The target is HAD hydrolase, family IA, variant 3, from Lachnospiraceae.

Target sequence: MKKKYQNIFLDLDGTIMDSGSGIMKSVQYALDHFSLPNEPEEKLRRFVGPSLQDSFMRFYGFSEEKAKEAISYYREYYPEKGMYDAFLYPGMEECMKKMHEGGKKLVLLTSKPLFFATQIIAHFGLSPYFFLEIGTELKEQHSDKSFLMEQAIEKGCFQREDCLMVGDTVYDIQGAKDAGIDSVAALYGYGERKEIETANYFIEKPLDLLKIVF

Starting minibinder sequence: MELEEIFKIIEKGKKLVADESKSKIERMIDALVTLENVIYGNVNEEKSKEKYKDLSEEELKIALEQRLEIARELFGDEVAEELKKLIKKAEE

A model of the two together, with the target as the first chain:
């Protein structure tokens, strides 16, 4: 029997933890400054996962410069009140511990700036499980998950056939396809079912991942 | 964590990696624990060392370079350059 996947790439928001509350409040705080108060949750929740730059531009039609201004407002709220306003999905820490103890190399793979992501992972006690933590630069406008996956593969000296991307949105699933690696759709996250149907595997809860990687 | 505390952690780490009675692998693990103390603060040293004990020298180098990158992102170039010296010493 072939060994299943050695290198497990894990998205943060909507995959490891439900960070919707903190992100949506931070987005609404930013949108208040553009005369968009009380935006509907169905619109705000789309910000959970992808980069902020792309989200403001795609979902609200902001110009690149207006999106940068919106991000500036977002960052008045997020570090102070938003970034720890989240909780781990049930079973996720146990899943990560078992994968780590089983010899898997866990890689954080997030569109969130590394500056914030590292602090979040440490705050929730997850730092011991990660071999690599991959995120964006604080000033980077980069939105492509496949680029981040390419960075992870290069930095880790990984073989693509040994890599598995676990994420909840189309950005994770399509990014994995573009990077030539297999994917797992976390059905409990923020993605739309129709958009993640092309994933190689599907999990309804974190512990289901153990059946795929062992 | 204040810069003064960070540099005290780094200086302690430099002494640990300069211990010539240790193997190169042991010194590289000491460097990793030092980087993690800078990045995350107050780490469980035993748990941190356990994480790295079975890694190859190549894998340890990968982990070291990645933590250096994190430290640069969090604390800037001055901290990162001091940690780079620590890493270089550990790898001698």
């Amino acid at each position: 029997m072939k060994k299943k996947y050695q290198n497990i790439f894990l998205d943060l928001d909507g995959t490891i933890m439900d960070s919707g509350s903190g992100i949506m409040k931070s987005v609404q705080y930013a949108l208040d400054h553009f005369s968009l108060p009380n935006e509907p949750e169905e619109k705000l929740r789309r910000f959970v996962g992808p980069s902020l730059q792309d989200s403001f531009m795609r979902f609200y039609g902001f110009s690149e410069e207006k999106a940068k201004e919106a991000i500036s407002y977002y960052r008045e709220y997020y570090p102070e009140k938003g970034m720890y306003d989240a909780f781990l999905y049930p079973g996720m820490e146990e899943c990560m511990k078992k994968m780590h103890e089983g010899g898997k190399k866990l890689v954080l793979l997030t569109s969130k700036p590394l500056f914030f992501a590292t602090q979040i992972i440490a705050h929730f006690g997850l730092s011991p499980y990660f071999f690599l933590e991959i995120g964006t630069e604080l000033k980077e406008q980069h939105s492509d998950k496949s680029f981040l996956m390419e960075q992870a593969i290069e930095k880790g000296c990984f073989q693509r056939e040994d890599c598995l991307m676990v994420g909840d949105t189309v950005y994770d699933i399509q990014g994995a396809k573009d990077a030539g690696i297999d994917s797992v759709a976390a059905l409990y996250g923020y993605g739309e079912r129709k958009e993640i149907e092309t994933a190689n595997y599907f999990i309804e809860k974190p512990l289901d991942l153990l059946k795929i990687v062992f | 964590m204040e810069l003064e505390e960070i540099f005290k952690i780094i200086e302690k780490g430099k002494k640990l990696v300069a211990d010539e009675s240790k193997s190169k692998i042991e010194r590289m693990i000491d460097a990793l624990v030092t980087l993690e103390n800078v990045i995350y603060g107050n780490v469980n040293e035993e748990k941190s060392k356990e994480k790295y004990k079975d890694l190859s020298e190549e894998e340890l180098k990968i982990a070291l370079e990645q933590r250096l990158e994190i430290a640069r992102e969090l604390f800037g170039d001055e901290v990162a350059e001091e940690l780079k010296k620590l890493i270089k010493k550990a790898e001698e």

All structures and binding outcomes described here were predicted computationally, and none was measured.

## Mutant 1

The binder sequence containing Gln66 to Asp and Ile70 to Lys was predicted to bind far more loosely than the starting design, which remained the current lead. In helix 4, Gln66 had hydrogen-bonded to the backbone of target Glu133, while Ile70 lay against target Leu114, Thr118 and Glu133. With both positions charged, the binder could not be placed reliably.

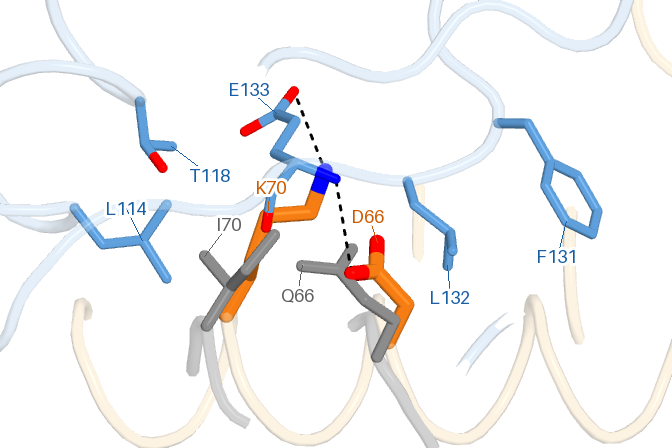
Gln66 to Asp and Ile70 to Lys near target Leu114, Thr118 and Glu133, with old side chains gray, new ones orange and target residues blue. The close-ups each come from a single predicted structure, whose polar contacts are dashed; the text goes by what most predictions agree on, which may be fewer bonds.

## Mutant 2

The Gln66 to Lys variant lost much of its predicted affinity. Glutamine had fitted against target Leu132 and Glu133, whereas lysine left the binding mode uncertain. A long, charged side chain probably suited this target strand less well than a neutral amide.

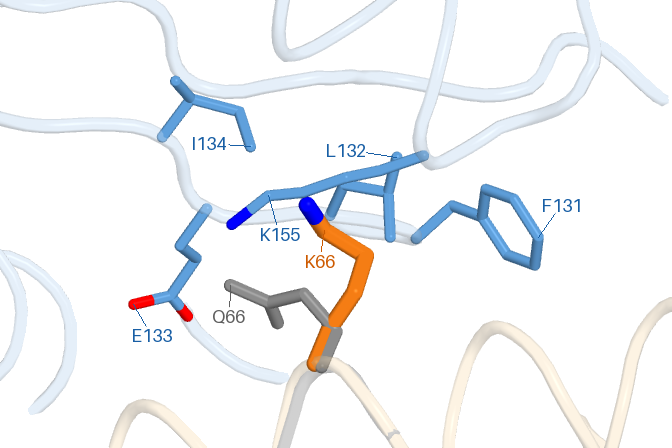
Gln66 to Lys, overlaid on the earlier pose, near target Leu132 and Glu133.

## Mutant 3

Glu69 to Trp pushed predicted binding sharply downward. Tryptophan reached target Leu114 but gave up a salt bridge to target Lys155, and binder Glu73 lost its contacts with target Phe115 and Leu138. The new hydrophobic contact apparently could not repay these losses.

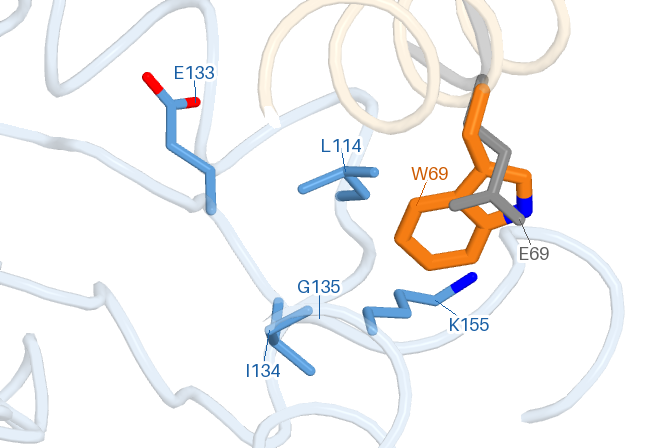
Glu69 to Trp near target Leu114 and Lys155.

## Mutant 4

The binder bearing Tyr40 to Asn and Ile62 to Gln fell far short of the current lead in predicted binding. Tyr40 had contacted target Thr118 and Ser127 and hydrogen-bonded to Glu133, while Ile62 had covered target Phe131, Gly156 and Cys157. No dependable complex emerged, perhaps because the amides supplied too little nonpolar surface.

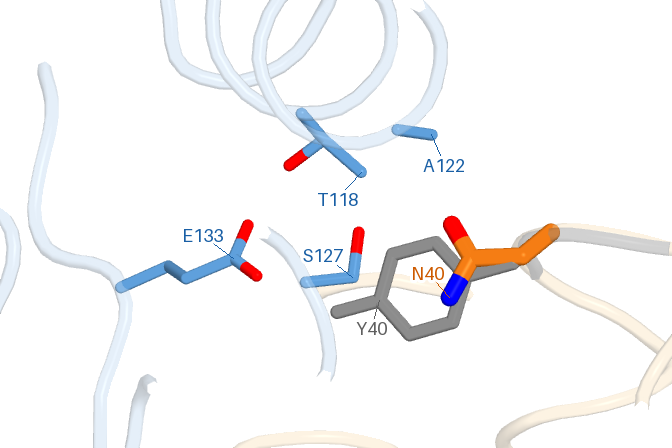
Tyr40 to Asn, overlaid on the earlier pose, near target Thr118, Ser127 and Glu133.

## Mutant 5

The sequence containing Tyr52 to Trp was predicted to bind far more tightly and became the current lead. Tyrosine at this helix 3 position had made no lasting target contact, but tryptophan rested against target Phe131. Its larger ring probably bridged a gap and buried more aromatic surface.

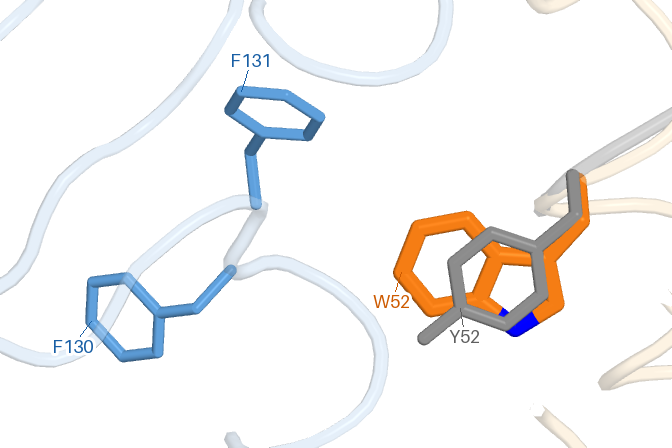
Tyr52 to Trp near target Phe130 and Phe131.

## Mutant 6

The variant with Glu73 to Lys and Leu74 to Val suffered a large loss of predicted affinity. Lys73 formed a salt bridge with target Glu137, replacing contact with target Phe115 and a hydrogen bond to the Leu138 backbone. Val74 still met target Phe115, but binder Ile70 lost target Leu114. Weaker packing may have outweighed the new charge pair.

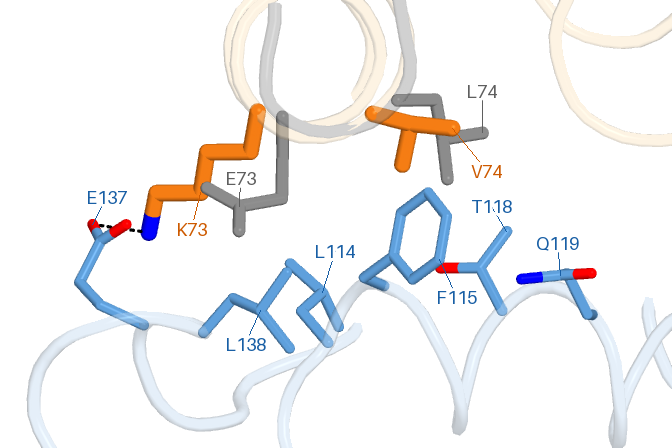
Glu73 to Lys and Leu74 to Val near target Phe115, Glu137 and Leu138.

## Mutant 7

Leu55 to Phe left predicted binding basically where it was and was not retained. This loop residue kept its contact with target Phe131 and added target Lys105, while binder Lys51 stopped resting on target Pro128. Gain and loss may have cancelled.

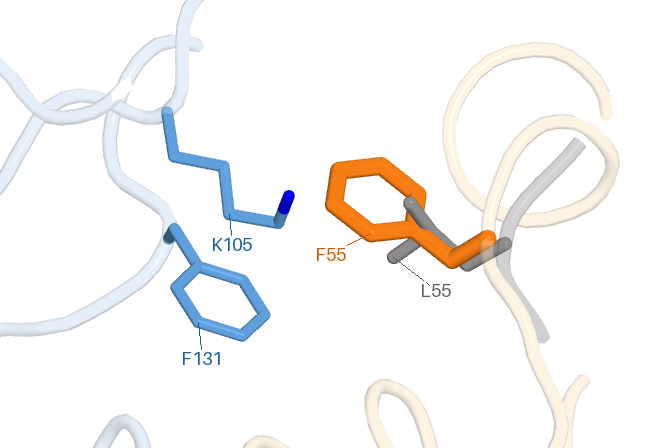
Leu55 to Phe near target Lys105 and Phe131.

## Mutant 8

The binder bearing Asp30 to Ile and Leu74 to Tyr was predicted to underperform the current lead badly. Neither residue at position 30 steadily engaged the target. Tyr74 retained target Phe115 and added hydrogen bonds to target Thr118 and the Leu114 backbone, yet binder Lys51, Ile70 and Glu73 all lost contacts. The bulky ring may have shifted the interface.

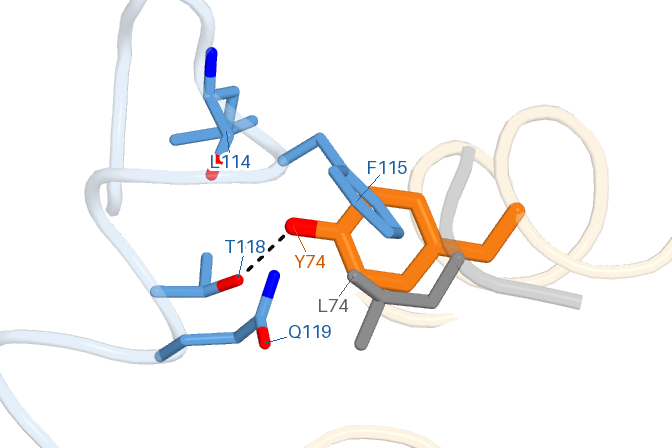
Leu74 to Tyr near target Leu114, Phe115 and Thr118.

## Mutant 9

The sequence containing Glu2 to Ser and Gln66 to Asn bound more tightly in the prediction and, still carrying Trp52, became the current lead. Position 2 had no stable target contact before or after. The shorter Asn66 kept the hydrogen bond to the target Glu133 backbone, while binder Ile62 gained target Leu132 and binder Leu74 gained target Gln119. Binder Glu73 left target Phe115 and approached the like-charged Glu137. Asparagine plausibly let helix 4 settle better, although it was never tested alone.

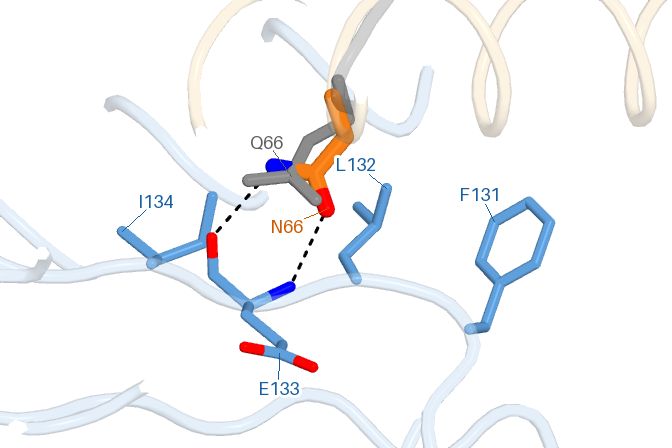
Gln66 to Asn near target Leu132 and Glu133.

## Mutant 10

The variant with Asn66 to Asp and Ile70 to Lys lost a great deal of computed affinity. Aspartate, lacking the amide's donor group, lost the hydrogen bond to the target Glu133 backbone. Lys70 formed a salt bridge with that glutamate but no longer touched target Thr118, apparently a poor exchange.

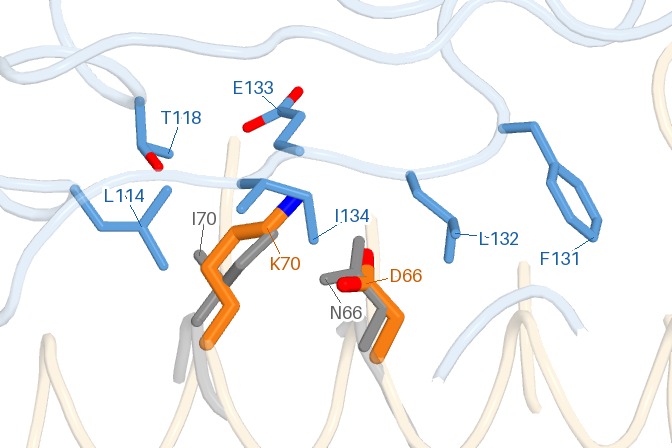
Asn66 to Asp and Ile70 to Lys near target Thr118, Leu132 and Glu133.

## Mutant 11

Ile6 to Val with Arg27 to Lys hardly moved predicted binding, and the current lead stood. These conservative substitutions, in helices 1 and 2, involved no persistent target contacts, which probably explained the neutral result.

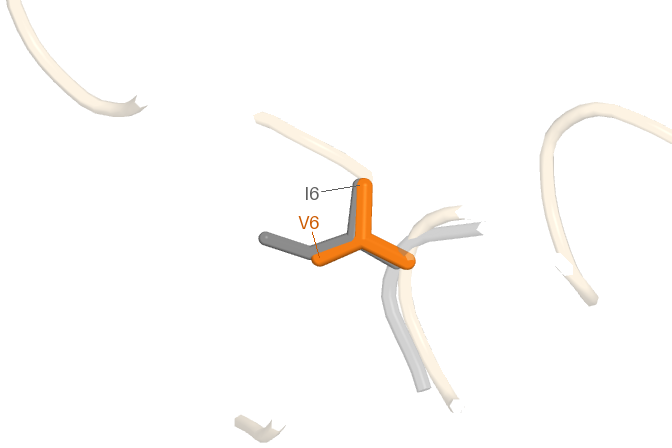
Ile6 to Val, with no target residue near enough to show.

## Mutant 12

The binder bearing Lys51 to Leu and Ile62 to Arg underperformed the current lead in predicted binding. Leu51 still touched target His100 and Pro128 but lost lysine's hydrogen bonds to the backbone of target Pro128 and Phe130. Arg62 kept target Cys157 while giving up Phe131, Leu132 and Gly156. Either loss could have contributed.

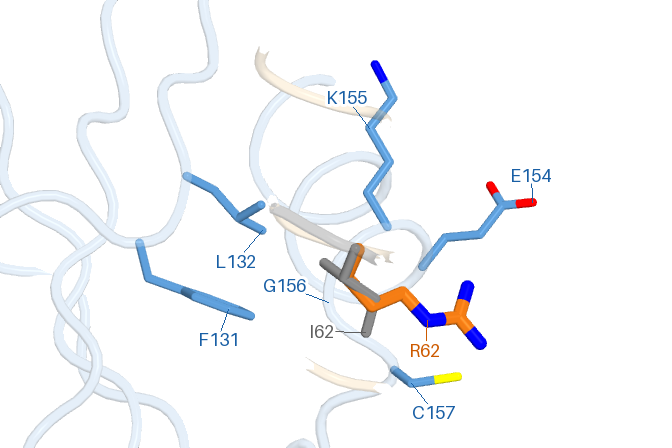
Ile62 to Arg near target Phe131, Leu132, Gly156 and Cys157.

## Mutant 13

The sequence containing Leu55 to Tyr was predicted to bind about as tightly as the current lead and was not kept. Tyrosine leaned on target Phe131 as leucine had, again suggesting that a ring here added little.

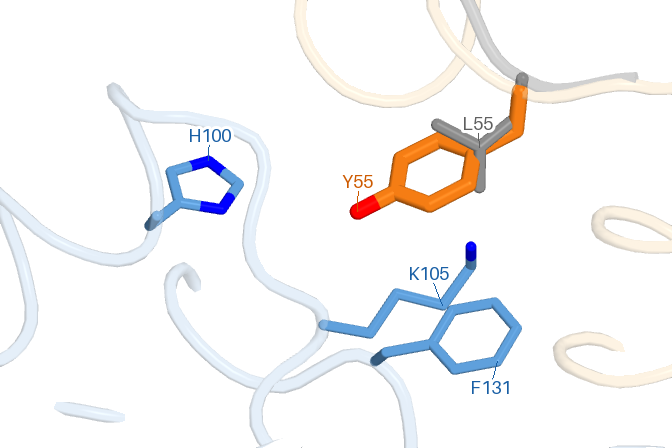
Leu55 to Tyr near target His100, Lys105 and Phe131.

## Mutant 14

The variant with Ala63 to Thr and Ile70 to Glu showed a steep fall in predicted affinity. Ala63 had only grazed target Phe131, whereas Ile70 had sat against target Leu114, Thr118 and Glu133. Repulsion between binder Glu70 and target Glu133 was a possible cause, but the complex was too uncertain to show it.

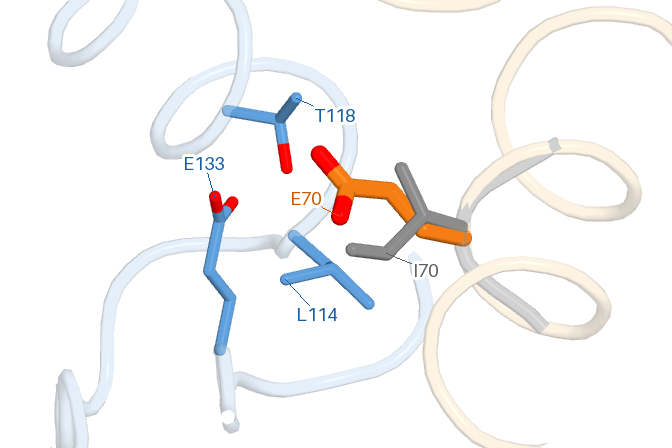
Ile70 to Glu, overlaid on the earlier pose, near target Leu114, Thr118 and Glu133.

## Mutant 15

Ile70 to Pro with Glu73 to Asp drove modelled binding far downward. Pro70 retained only target Leu114, Asp73 traded target Leu114 and Glu137 for Phe115, and binder Glu69 lost its salt bridge to target Lys155. Proline, which cannot donate a backbone hydrogen bond, may have distorted helix 4.

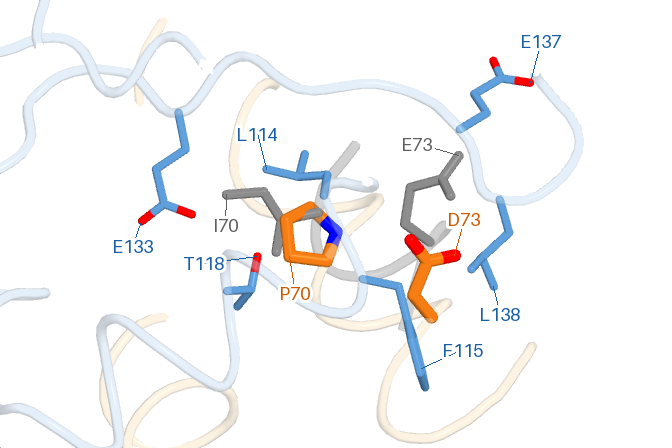
Ile70 to Pro and Glu73 to Asp near target Leu114, Phe115 and Glu137.

## Mutant 16

The binder bearing Leu55 to Met and Leu74 to Tyr was predicted to trail the current lead by a wide margin. Met55 preserved the contact with target Phe131. Tyr74 gained hydrogen bonds to target Thr118 and the Gln119 backbone, but binder Tyr40 lost target Thr118 and binder Glu73 lost target Leu114. Since position 55 had tolerated other substitutions, crowding by tyrosine seemed the likelier cause.

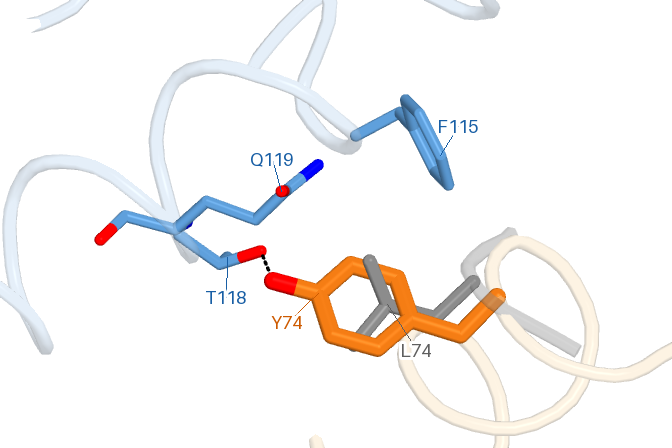
Leu74 to Tyr near target Phe115, Thr118 and Gln119.

## Mutant 17

The sequence containing Ile70 to Leu was predicted to bind more loosely than the current lead. Leucine kept target Leu114 and Glu133 but missed Thr118, and binder Lys51 lost its hydrogen bond to the target Pro128 backbone. Because leucine and isoleucine are isomers, shape appeared to matter here beyond hydrophobicity.

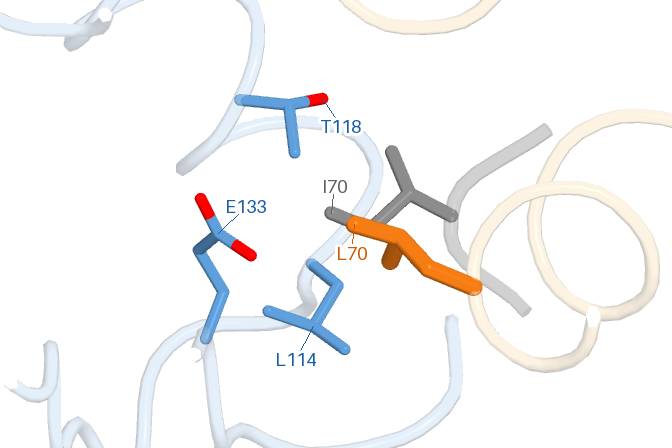
Ile70 to Leu near target Leu114, Thr118 and Glu133.

## What the predictions favored

The best design was mutant 9, which carried Glu2 to Ser, Tyr52 to Trp and Gln66 to Asn and was predicted to bind far better than the start.

Final sequence: MSLEEIFKIIEKGKKLVADESKSKIERMIDALVTLENVIYGNVNEEKSKEKWKDLSEEELKIALENRLEIARELFGDEVAEELKKLIKKAEE

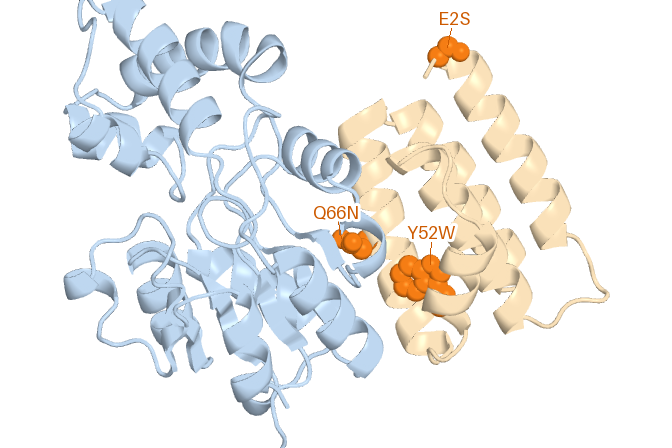
The final complex, with the target pale blue, the binder pale orange and side chains that differ from the start as orange spheres.

The predictions favored surrounding target Phe131 with hydrophobic binder residues: tryptophan at 52, the clearest single gain, isoleucine at 62, and leucine or an aromatic residue at 55. They also favored a neutral amide at 66, asparagine in the best design, bonding to the target Glu133 backbone. Near target Leu114, Phe115 and Thr118, binder Ile70 and Leu74 fared best. The supporting polar contacts joined binder Tyr40 to target Glu133, binder Lys51 and Arg67 to the target backbone around Phe130, and binder Glu59 and Glu69 to target Lys105 and Lys155, respectively.

The predictions disfavored lysine at binder position 66, tryptophan at 69 and even leucine at 70. On the less certain evidence of paired substitutions, they also argued against polar residues at 62, charge or proline at 70, tyrosine at 74, and replacing Tyr40, Lys51 or Glu73. New hydrogen bonds and salt bridges brought no predicted benefit when they came at the expense of existing packing.